Target, a ferric reductase from Escherichia (possibly a single domain): MLDKIGQSAFVEGPWGKFDFTLPCSRQVWIAGGIGITPFIAQLEYRKHHGASSVPVDLWYCVSRSEDAWYVDKLTSLCAQARVTLHLLDAHKGERLQVHYLTDKIANKGAPHFWFCGPQSFAKALSKGLYENGIASQNFHYDRFCMR

Starting minibinder, 94 residues: GDDDDFFDDDDDDDDDNYDLYGYGDDDYTEEEFEHQFEYSARHLLRLRRDVGKRKGISKEEKKAYKEAVDDALELLKWQRRQYERRLERRRRRR

Backbone model:
């Protein structure tokens, strides 16, 4: 499915740190602030090429409402890409809890998690997921944000 | 180092850290934010250039990709502006 479109743009290079072809029952994408950008590009790709992909939940975490002005377009893109969007606004007191991420997997096998955002957020997520039984190899930390 | 580990202090953080996710741009260090902005901008510009050279995708698909990349670049620029305004406000509070 992806082989024809990946010859120049997608042969490991552009998306090399996010291996979305891993066998799993579900994917969870978590973006903190400016870290949303890699997921926007992947959403556009999925819209055109990935209709048979596993279910995806995207958690977009912003510090305040004005940081999410793109949300109307992001909502539409997620719908077209068959991704469930969850927007959390810290200024409104909305907080990501590990239970939100783990409760859906009780009957469906282990999901894989992809994260791009501040390192403090990555540390908290990694710890919480591990303490809730998620193997560390199922949590994919995008290191290009941290280089 | 002594009681501090990679995941912060042990006594206070066990319960509070689990309940306090949901951070955004305000939780990046200045260095982290700059690196993320620069890397994302370079990545998007490369995608925009590469999609124009790709064979086997329709003209409509190329246009959609370029529009999405341009929208993401606009978002990046806007996010940087907001981040810089917050830094300026913090300096004034000193």
């Amino acid at each position: 499915m992806l082989d024809k479109i990946g010859q120049s743009a997608f042969v490991e290079g552009p998306w090399g740190k996010f291996d979305f072809t891993l066998p799993c029952s579900r994917q969870v994408w978590i973006a903190g602030g400016i870290g949303i950008t890699p997921f926007i590009a992947q959403l556009e790709y999925r819209k055109h090429h990935g209709a048979s992909s596993v279910p995806v939940d995207l958690w977009y975490c912003v510090s305040r409402s004005e940081d999410a002005w793109y949300v109307d377009k992001l909502t539409s893109l997620c719908a077209q890409a068959r991704v469930t969007l969850h927007l959390l606004d810290a200024h409104k007191g909305e907080r990501l809890q590990v239970h939100y991420l783990t409760d859906k997997i009780a009957n469906k096998g282990a999901p894989h998690f992809w994260f791009c955002g501040p390192q403090s957020f990555a540390k908290a997520l990694s710890k919480g997921l591990y303490e809730n039984g998620i193997a560390s190899q199922n949590f994919h930390y995008d290191r290009f944000c941290m280089r | 180092g002594d009681d501090d580990d990679f995941f912060d202090d042990d006594d206070d953080d066990d319960d509070d850290n689990y309940d306090l996710y949901g951070y955004g741009d305000d939780d990046y260090t200045e260095e982290e934010f700059e690196h993320q902005f620069e890397y994302s901008a370079r990545h998007l510009l490369r995608l925009r250039r590469d999609v124009g050279k790709r064979k086997g995708i329709s003209k409509e698909e190329k246009k959609a990709y370029k529009e999405a990349v341009d929208d993401a670049l606009e978002l990046l620029k806007w996010q940087r502006r907001q981040y810089e305004r917050r830094l300026e406000r913090r300096r004034r509070r000193r």

The site centred on the target's glycine-rich turn at Gly32 to Gly35, with its exposed Ile34, and ran along the helix carrying Thr37. Nearby lay the target's Ser63, Arg64 and Asp67. The binder covered this surface with a loop, roughly residues 20 to 28, and its second and third helices. All structures and outcomes here were computed, with no affinity measurements behind them. Each mutant was built on and compared with the incumbent, the best design up to then.

In the p.Phe6Trp, p.Phe33Ala, p.Asp50Asn and p.Leu76Ala mutant, predicted recognition of the target was poorer than in the starting design. Binder positions 6 and 50 had no lasting contacts either way. Phe33 on helix 2 and Leu76 on helix 3 had both rested against the target's Ile34, whereas the alanines only grazed the target, and the binder shifted. Uncovering that hydrophobic side chain was the likely cost.

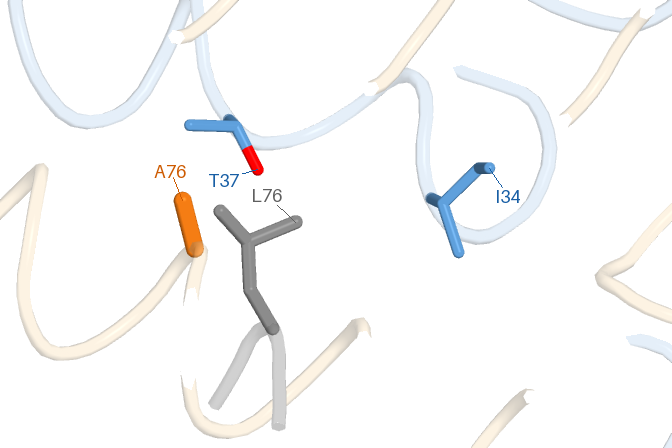
p.Leu76Ala beside target Ile34 and Thr37, with the old side chain gray, the new one orange and target residues blue. Each close-up shows one of several predicted models, with close polar atoms joined by dashes; the text follows the consensus of the predictions, so the two can differ.

With p.Tyr18Gly and p.Ser40Ala swapped in, the design ended up a weaker predicted binder. Position 18, in helix 1, only skimmed the target before and after. Ser40 had sat against the target's Thr37, a contact alanine did not keep. That loss may have mattered, as may glycine's tendency to loosen a helix.

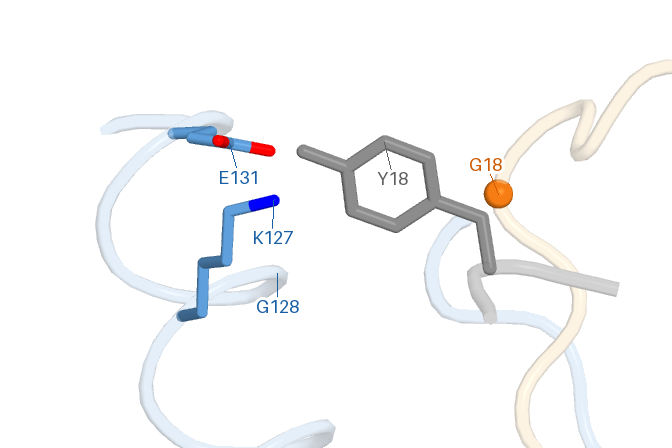
p.Tyr18Gly near target Lys127, Gly128 and Glu131.

Owing to p.Glu32Tyr, p.Phe37Leu, p.Leu47His and p.Asp71Leu, the modelled complex weakened sharply. The binder gave up Glu32's hydrogen bond to the target's Gln119 backbone, Phe37's contact with target Ile34, and Asp71's salt bridge to target Lys73. His47 met target Gly13 and Pro14, where leucine had met Pro14 and Trp15. The pose moved, and binder Asp25 and Asp26 lost hydrogen bonds to target Ile34 and Ser63, so the damage was widespread.

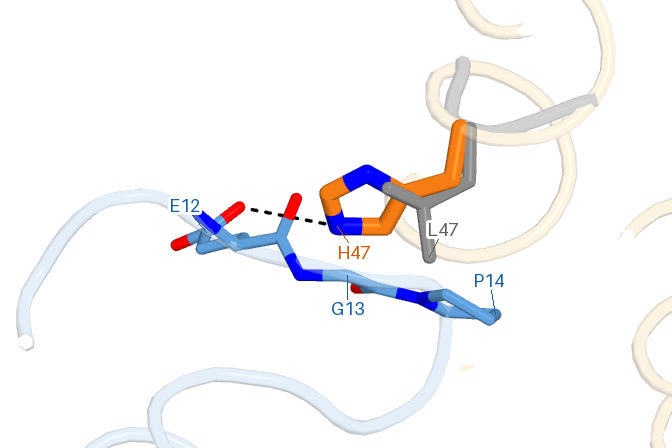
p.Leu47His near target Glu12, Gly13 and Pro14, with the old binder overlaid on the new pose.

Bottom line on p.Phe6Asp, p.Asp26Gln, p.Phe37Met and p.Leu76Ala: poorer predicted binding. Position 6 stayed out of the interface, and Met37 preserved the contact with target Ile34, but Ala76 lost it. In the binder loop, Asp26 had hydrogen-bonded through the backbone to target Ser63 and paired with Arg64. Neutral glutamine could not form that salt bridge and merely brushed Ser63, a plausible contributor to the decline.

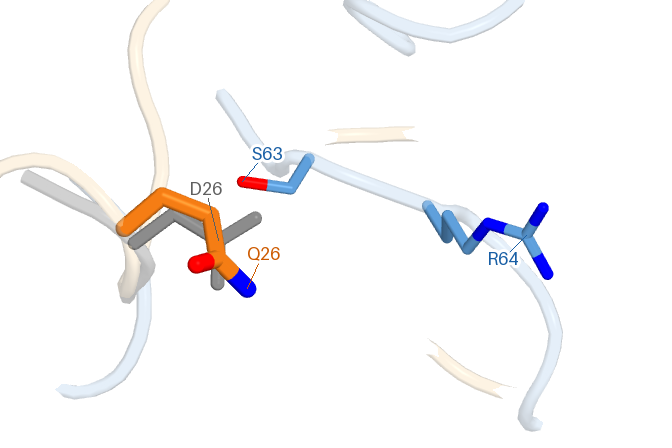
p.Asp26Gln beside target Ser63 and Arg64.

The binder bearing p.Tyr39Arg, p.His43Tyr, p.Tyr65Leu and p.Trp78Arg was predicted to engage the target more tightly than the incumbent did. On helix 2, Arg39 traded contact with target Phe144 for a salt bridge to Asp142, and Tyr43 settled against target Pro14, Trp15 and Ala41, where histidine had hardly reached. On helix 3, Leu65 met target His48 instead of Glu44 and Tyr45, while Arg78 paired with target Asp67 and stayed against Trp69. Placing cations beside acidic residues probably helped, though no substitution was isolated. All four were carried forward.

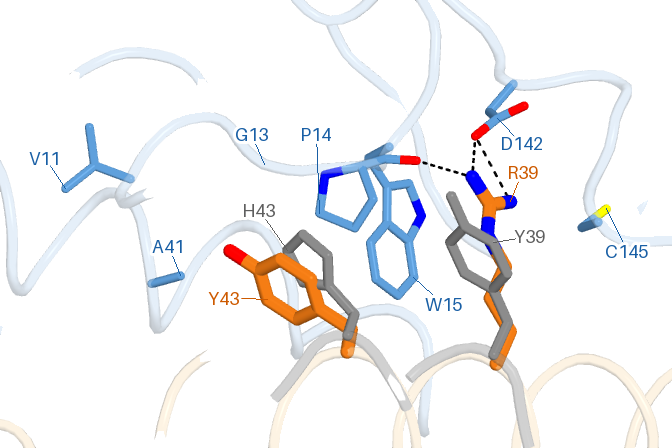
p.Tyr39Arg and p.His43Tyr with target Pro14, Trp15, Ala41 and Asp142.

In the p.Arg54Ser and p.Arg78Ser mutant, computed recognition fell below the new incumbent's. Loop position 54 went from no persistent contact to a glancing one with target Pro14. Ser78, short and uncharged, lost both the salt bridge to target Asp67 and the contact with Trp69, and the pose changed. This suggested that the arginine at 78 had been useful.

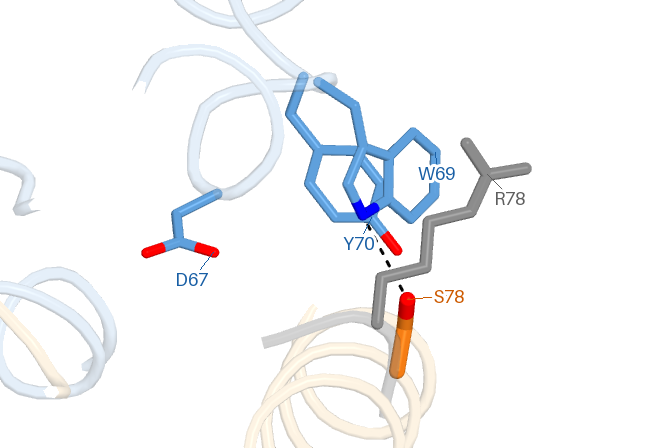
p.Arg78Ser near target Asp67, Trp69 and Tyr70.

Swapping in p.Arg39Lys and p.Leu75Tyr gave a stronger predicted binder. Lys39 kept the salt bridge to target Asp142 and added contact with Pro14. Leu75, on helix 3, had leaned on the target's Tyr70. With the binder repositioned, Tyr75 nestled among target Ile34, Ile36, Thr37, Ala68 and Trp69, hydrogen-bonding to Tyr60 and the Asp67 backbone. A ring with a polar tip suited this partly greasy pocket and seemed the likelier source of the gain. Both substitutions entered the incumbent.

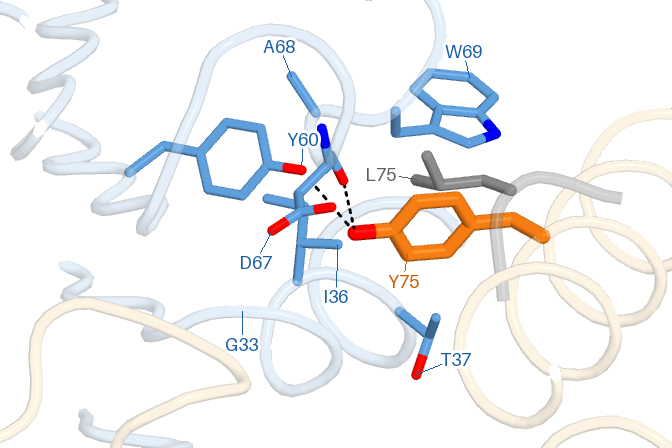
p.Leu75Tyr among target Ile36, Thr37, Tyr60, Asp67, Ala68 and Trp69.

With p.Asp26His, p.Phe33Ile, p.His35Val and p.Phe37Leu, the modelled complex weakened greatly. Ile33 and Leu37 both contacted target Ile34, but Val35 lost histidine's contact with target Phe144. His26 left target Ser63 and Arg64 for Ser120, Phe121 and Ala124, and in the altered pose binder Asp25 let go of target Gly33 and Ile34. The new contacts apparently could not pay for dislodging the loop.

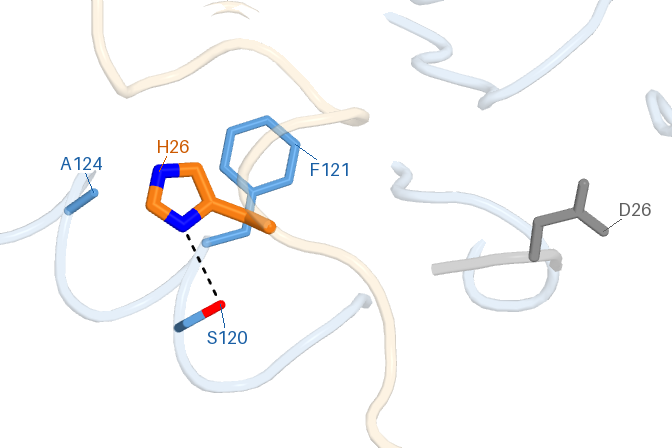
p.Asp26His with target Ser120, Phe121 and Ala124, the old binder superposed on the new pose.

The bottom line on p.Asp26Gln, p.Glu61Leu, p.Gln79Ala and p.Arg86Lys was poorer predicted binding. Gln26 kept the backbone bond to target Ser63 but again lacked the Arg64 salt bridge. On helix 3, Leu61 broadened its contact from target His48 to include Tyr45 and His49. However, Ala79 largely withdrew from target Ile34, Lys86 paired with target Asp67 but no longer Glu66, and binder Tyr75 lost its bond to target Tyr60. These losses presumably outweighed the added packing.

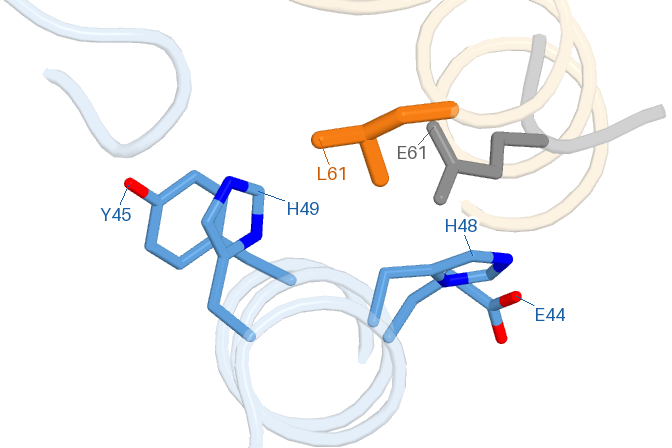
p.Glu61Leu beside target Glu44, Tyr45, His48 and His49.

The binder carrying p.Tyr21Met, p.Ser40Asn, p.Arg46Leu and p.Tyr75Arg was expected to engage the target far less tightly than the incumbent. Position 21 remained marginal, 46 stayed clear of the target, and Asn40 gained hydrogen bonds to target Thr37 and the Ile34 backbone. Arg75, though, lay outside the tyrosine's pocket, against target Tyr70 and the like-charged Lys73, and the binder moved. Vacating the pocket was the most plausible cause.

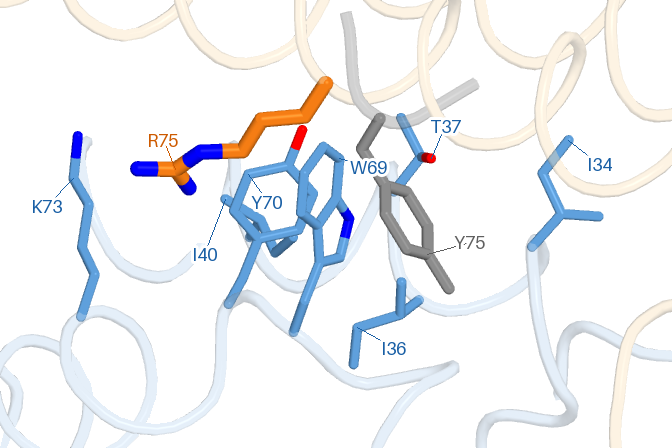
p.Tyr75Arg with target Ile34, Ile36, Thr37, Trp69, Tyr70 and Lys73.

In the p.Gly22Thr and p.Leu65Trp mutant, predicted recognition was much poorer. Thr22 contacted target Arg95, where glycine had grazed Phe121. Trp65 retained leucine's contacts in the incumbent, target Glu44 and Tyr45, and added Ala41. These gains did not explain the result. The pose shifted and binder Asp26 lost its packing against target Ser63, so perhaps the loop needed glycine's flexibility, or the indole was too bulky.

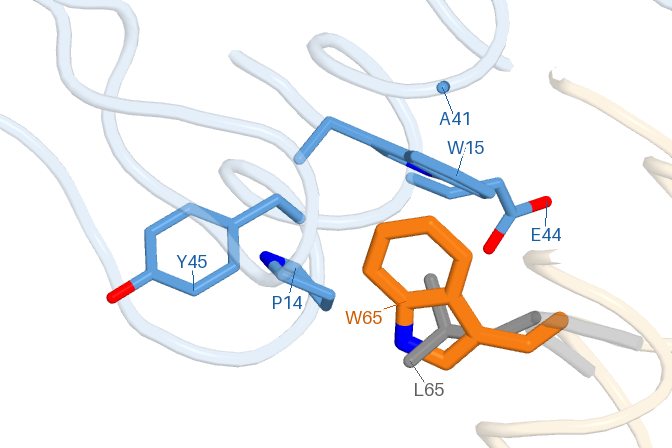
p.Leu65Trp near target Ala41, Glu44 and Tyr45.

Swapping in p.Asp19Glu, p.Gly24Ala, p.Leu44Met and p.Glu61Val left a far weaker predicted binder. Glu19 formed a salt bridge with target Arg95, Met44 reached target Thr37, and Val61 still met target His48. Gly24 had lain lightly between the target's Gly32–Gly33 and Cys61–Ser63 stretches. Ala24 pressed on Gly33, while binder Asp25 and Asp26 lost their bonds to target Ile34 and Ser63. Even a methyl group may have been too much there.

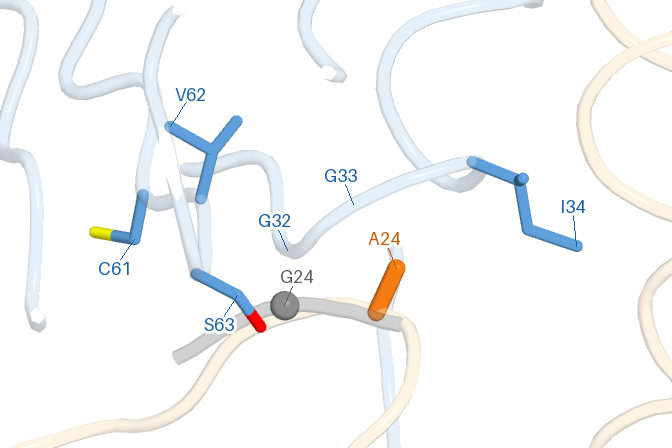
p.Gly24Ala among target Gly32, Gly33, Ile34, Cys61, Val62 and Ser63.

Owing to p.Leu20Met, p.Tyr23Met, p.Gly24Ser and p.Glu61Asp, the computed complex weakened severely. Met20 left target Val98 and Leu125 for Arg95 and Gln97. Met23 fitted more closely than tyrosine against target Gly32, Cys61 and Phe121, and Asp61 kept target His48. Ser24 only skimmed target Ser63, the pose changed, and the same loop hydrogen bonds vanished as with Ala24. The repetition pointed to a need for glycine, without proving it.

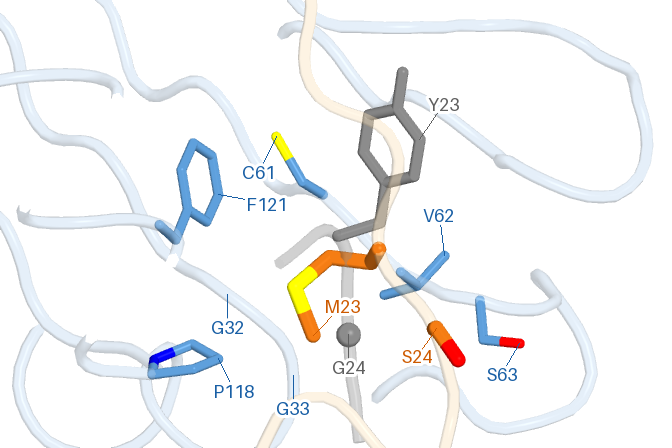
p.Tyr23Met and p.Gly24Ser near target Gly32, Cys61, Val62, Ser63, Pro118 and Phe121.

Bottom line on p.Tyr43Asn and p.Asp71Leu: predicted binding was essentially unaffected, and the incumbent stayed. Asn43 touched target Trp15 in place of Glu12, Gly13 and Pro38. Leu71 exchanged the salt bridge to target Lys73 for packing against Trp69, Tyr70 and Lys73. Either both positions were tolerant or the effects cancelled.

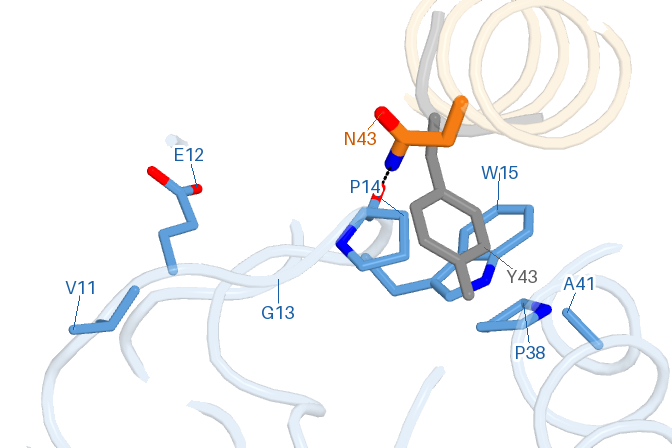
p.Tyr43Asn near target Glu12, Gly13, Trp15 and Pro38.

The binder bearing p.Leu20Phe, p.Asp25Tyr, p.Leu47Asn and p.Ala72Leu engaged the target less tightly than the incumbent in the prediction. Phe20 lay along target Leu96 to Val98, Asn47 reached target Phe10, and Leu72 traded target Thr37 for Trp69. Tyr25 abandoned target Gly33 and Ile34 for a patch including Cys61, Val62 and Phe121, bonding to the Glu94 and Leu96 backbones. The binder shifted and its Asp26 lost target Arg64, so the extensive new contacts seemed a poor exchange for the original loop arrangement.

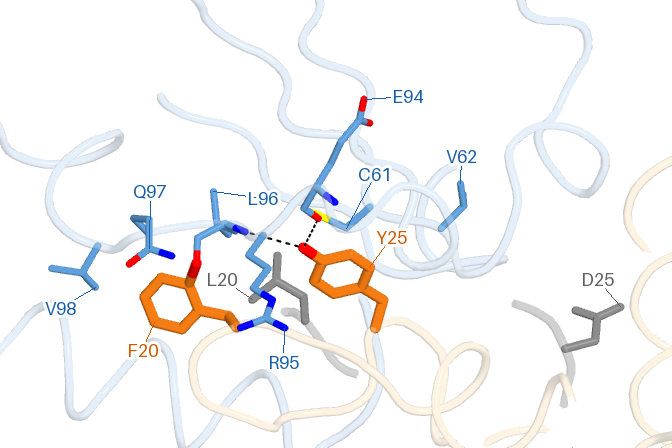
p.Asp25Tyr and p.Leu20Phe with target Cys61, Val62 and Glu94 to Val98, the old binder overlaid on the new pose.

The best design overall carried p.Tyr39Lys, p.His43Tyr, p.Tyr65Leu, p.Leu75Tyr and p.Trp78Arg. It was predicted to bind far better than the start, with a confidently modelled interface.

Final sequence: GDDDDFFDDDDDDDDDNYDLYGYGDDDYTEEEFEHQFEKSARYLLRLRRDVGKRKGISKEEKKALKEAVDDALEYLKRQRRQYERRLERRRRRR

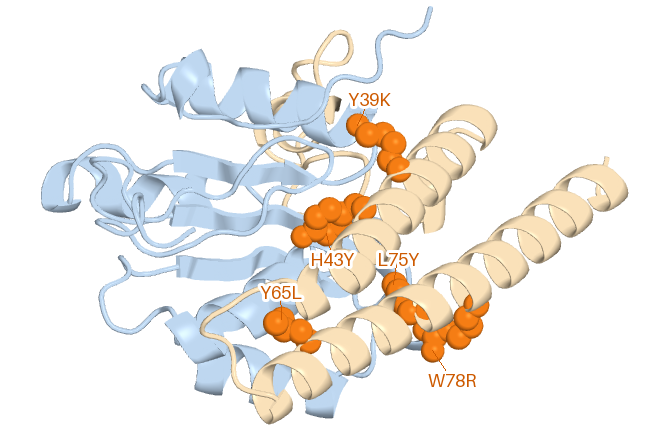
The final complex, target pale blue and binder pale orange, with side chains that differ from the start as orange spheres.

Although substitutions were never tested singly, the predictions favored a consistent set of features. In the binder loop, they favored glycine at 24, Asp25 bonded to the target's Ile34 backbone, and Asp26 against target Ser63 and Arg64. On the helices, they favored tyrosine at 75 to fill the pocket by target Tyr60, large hydrophobic side chains at 33 and 76 over target Ile34, and a cation at 39 facing target Asp142. Arginine at 78 also appeared useful, though its salt bridge was not a steady feature of the final model. Binder positions 43 and 71 looked more flexible in their demands. What the predictions disfavored was trimming the cover over target Ile34, putting arginine at 75, removing the charge at 26, or adding bulk that unseated the loop, even when it brought new contacts.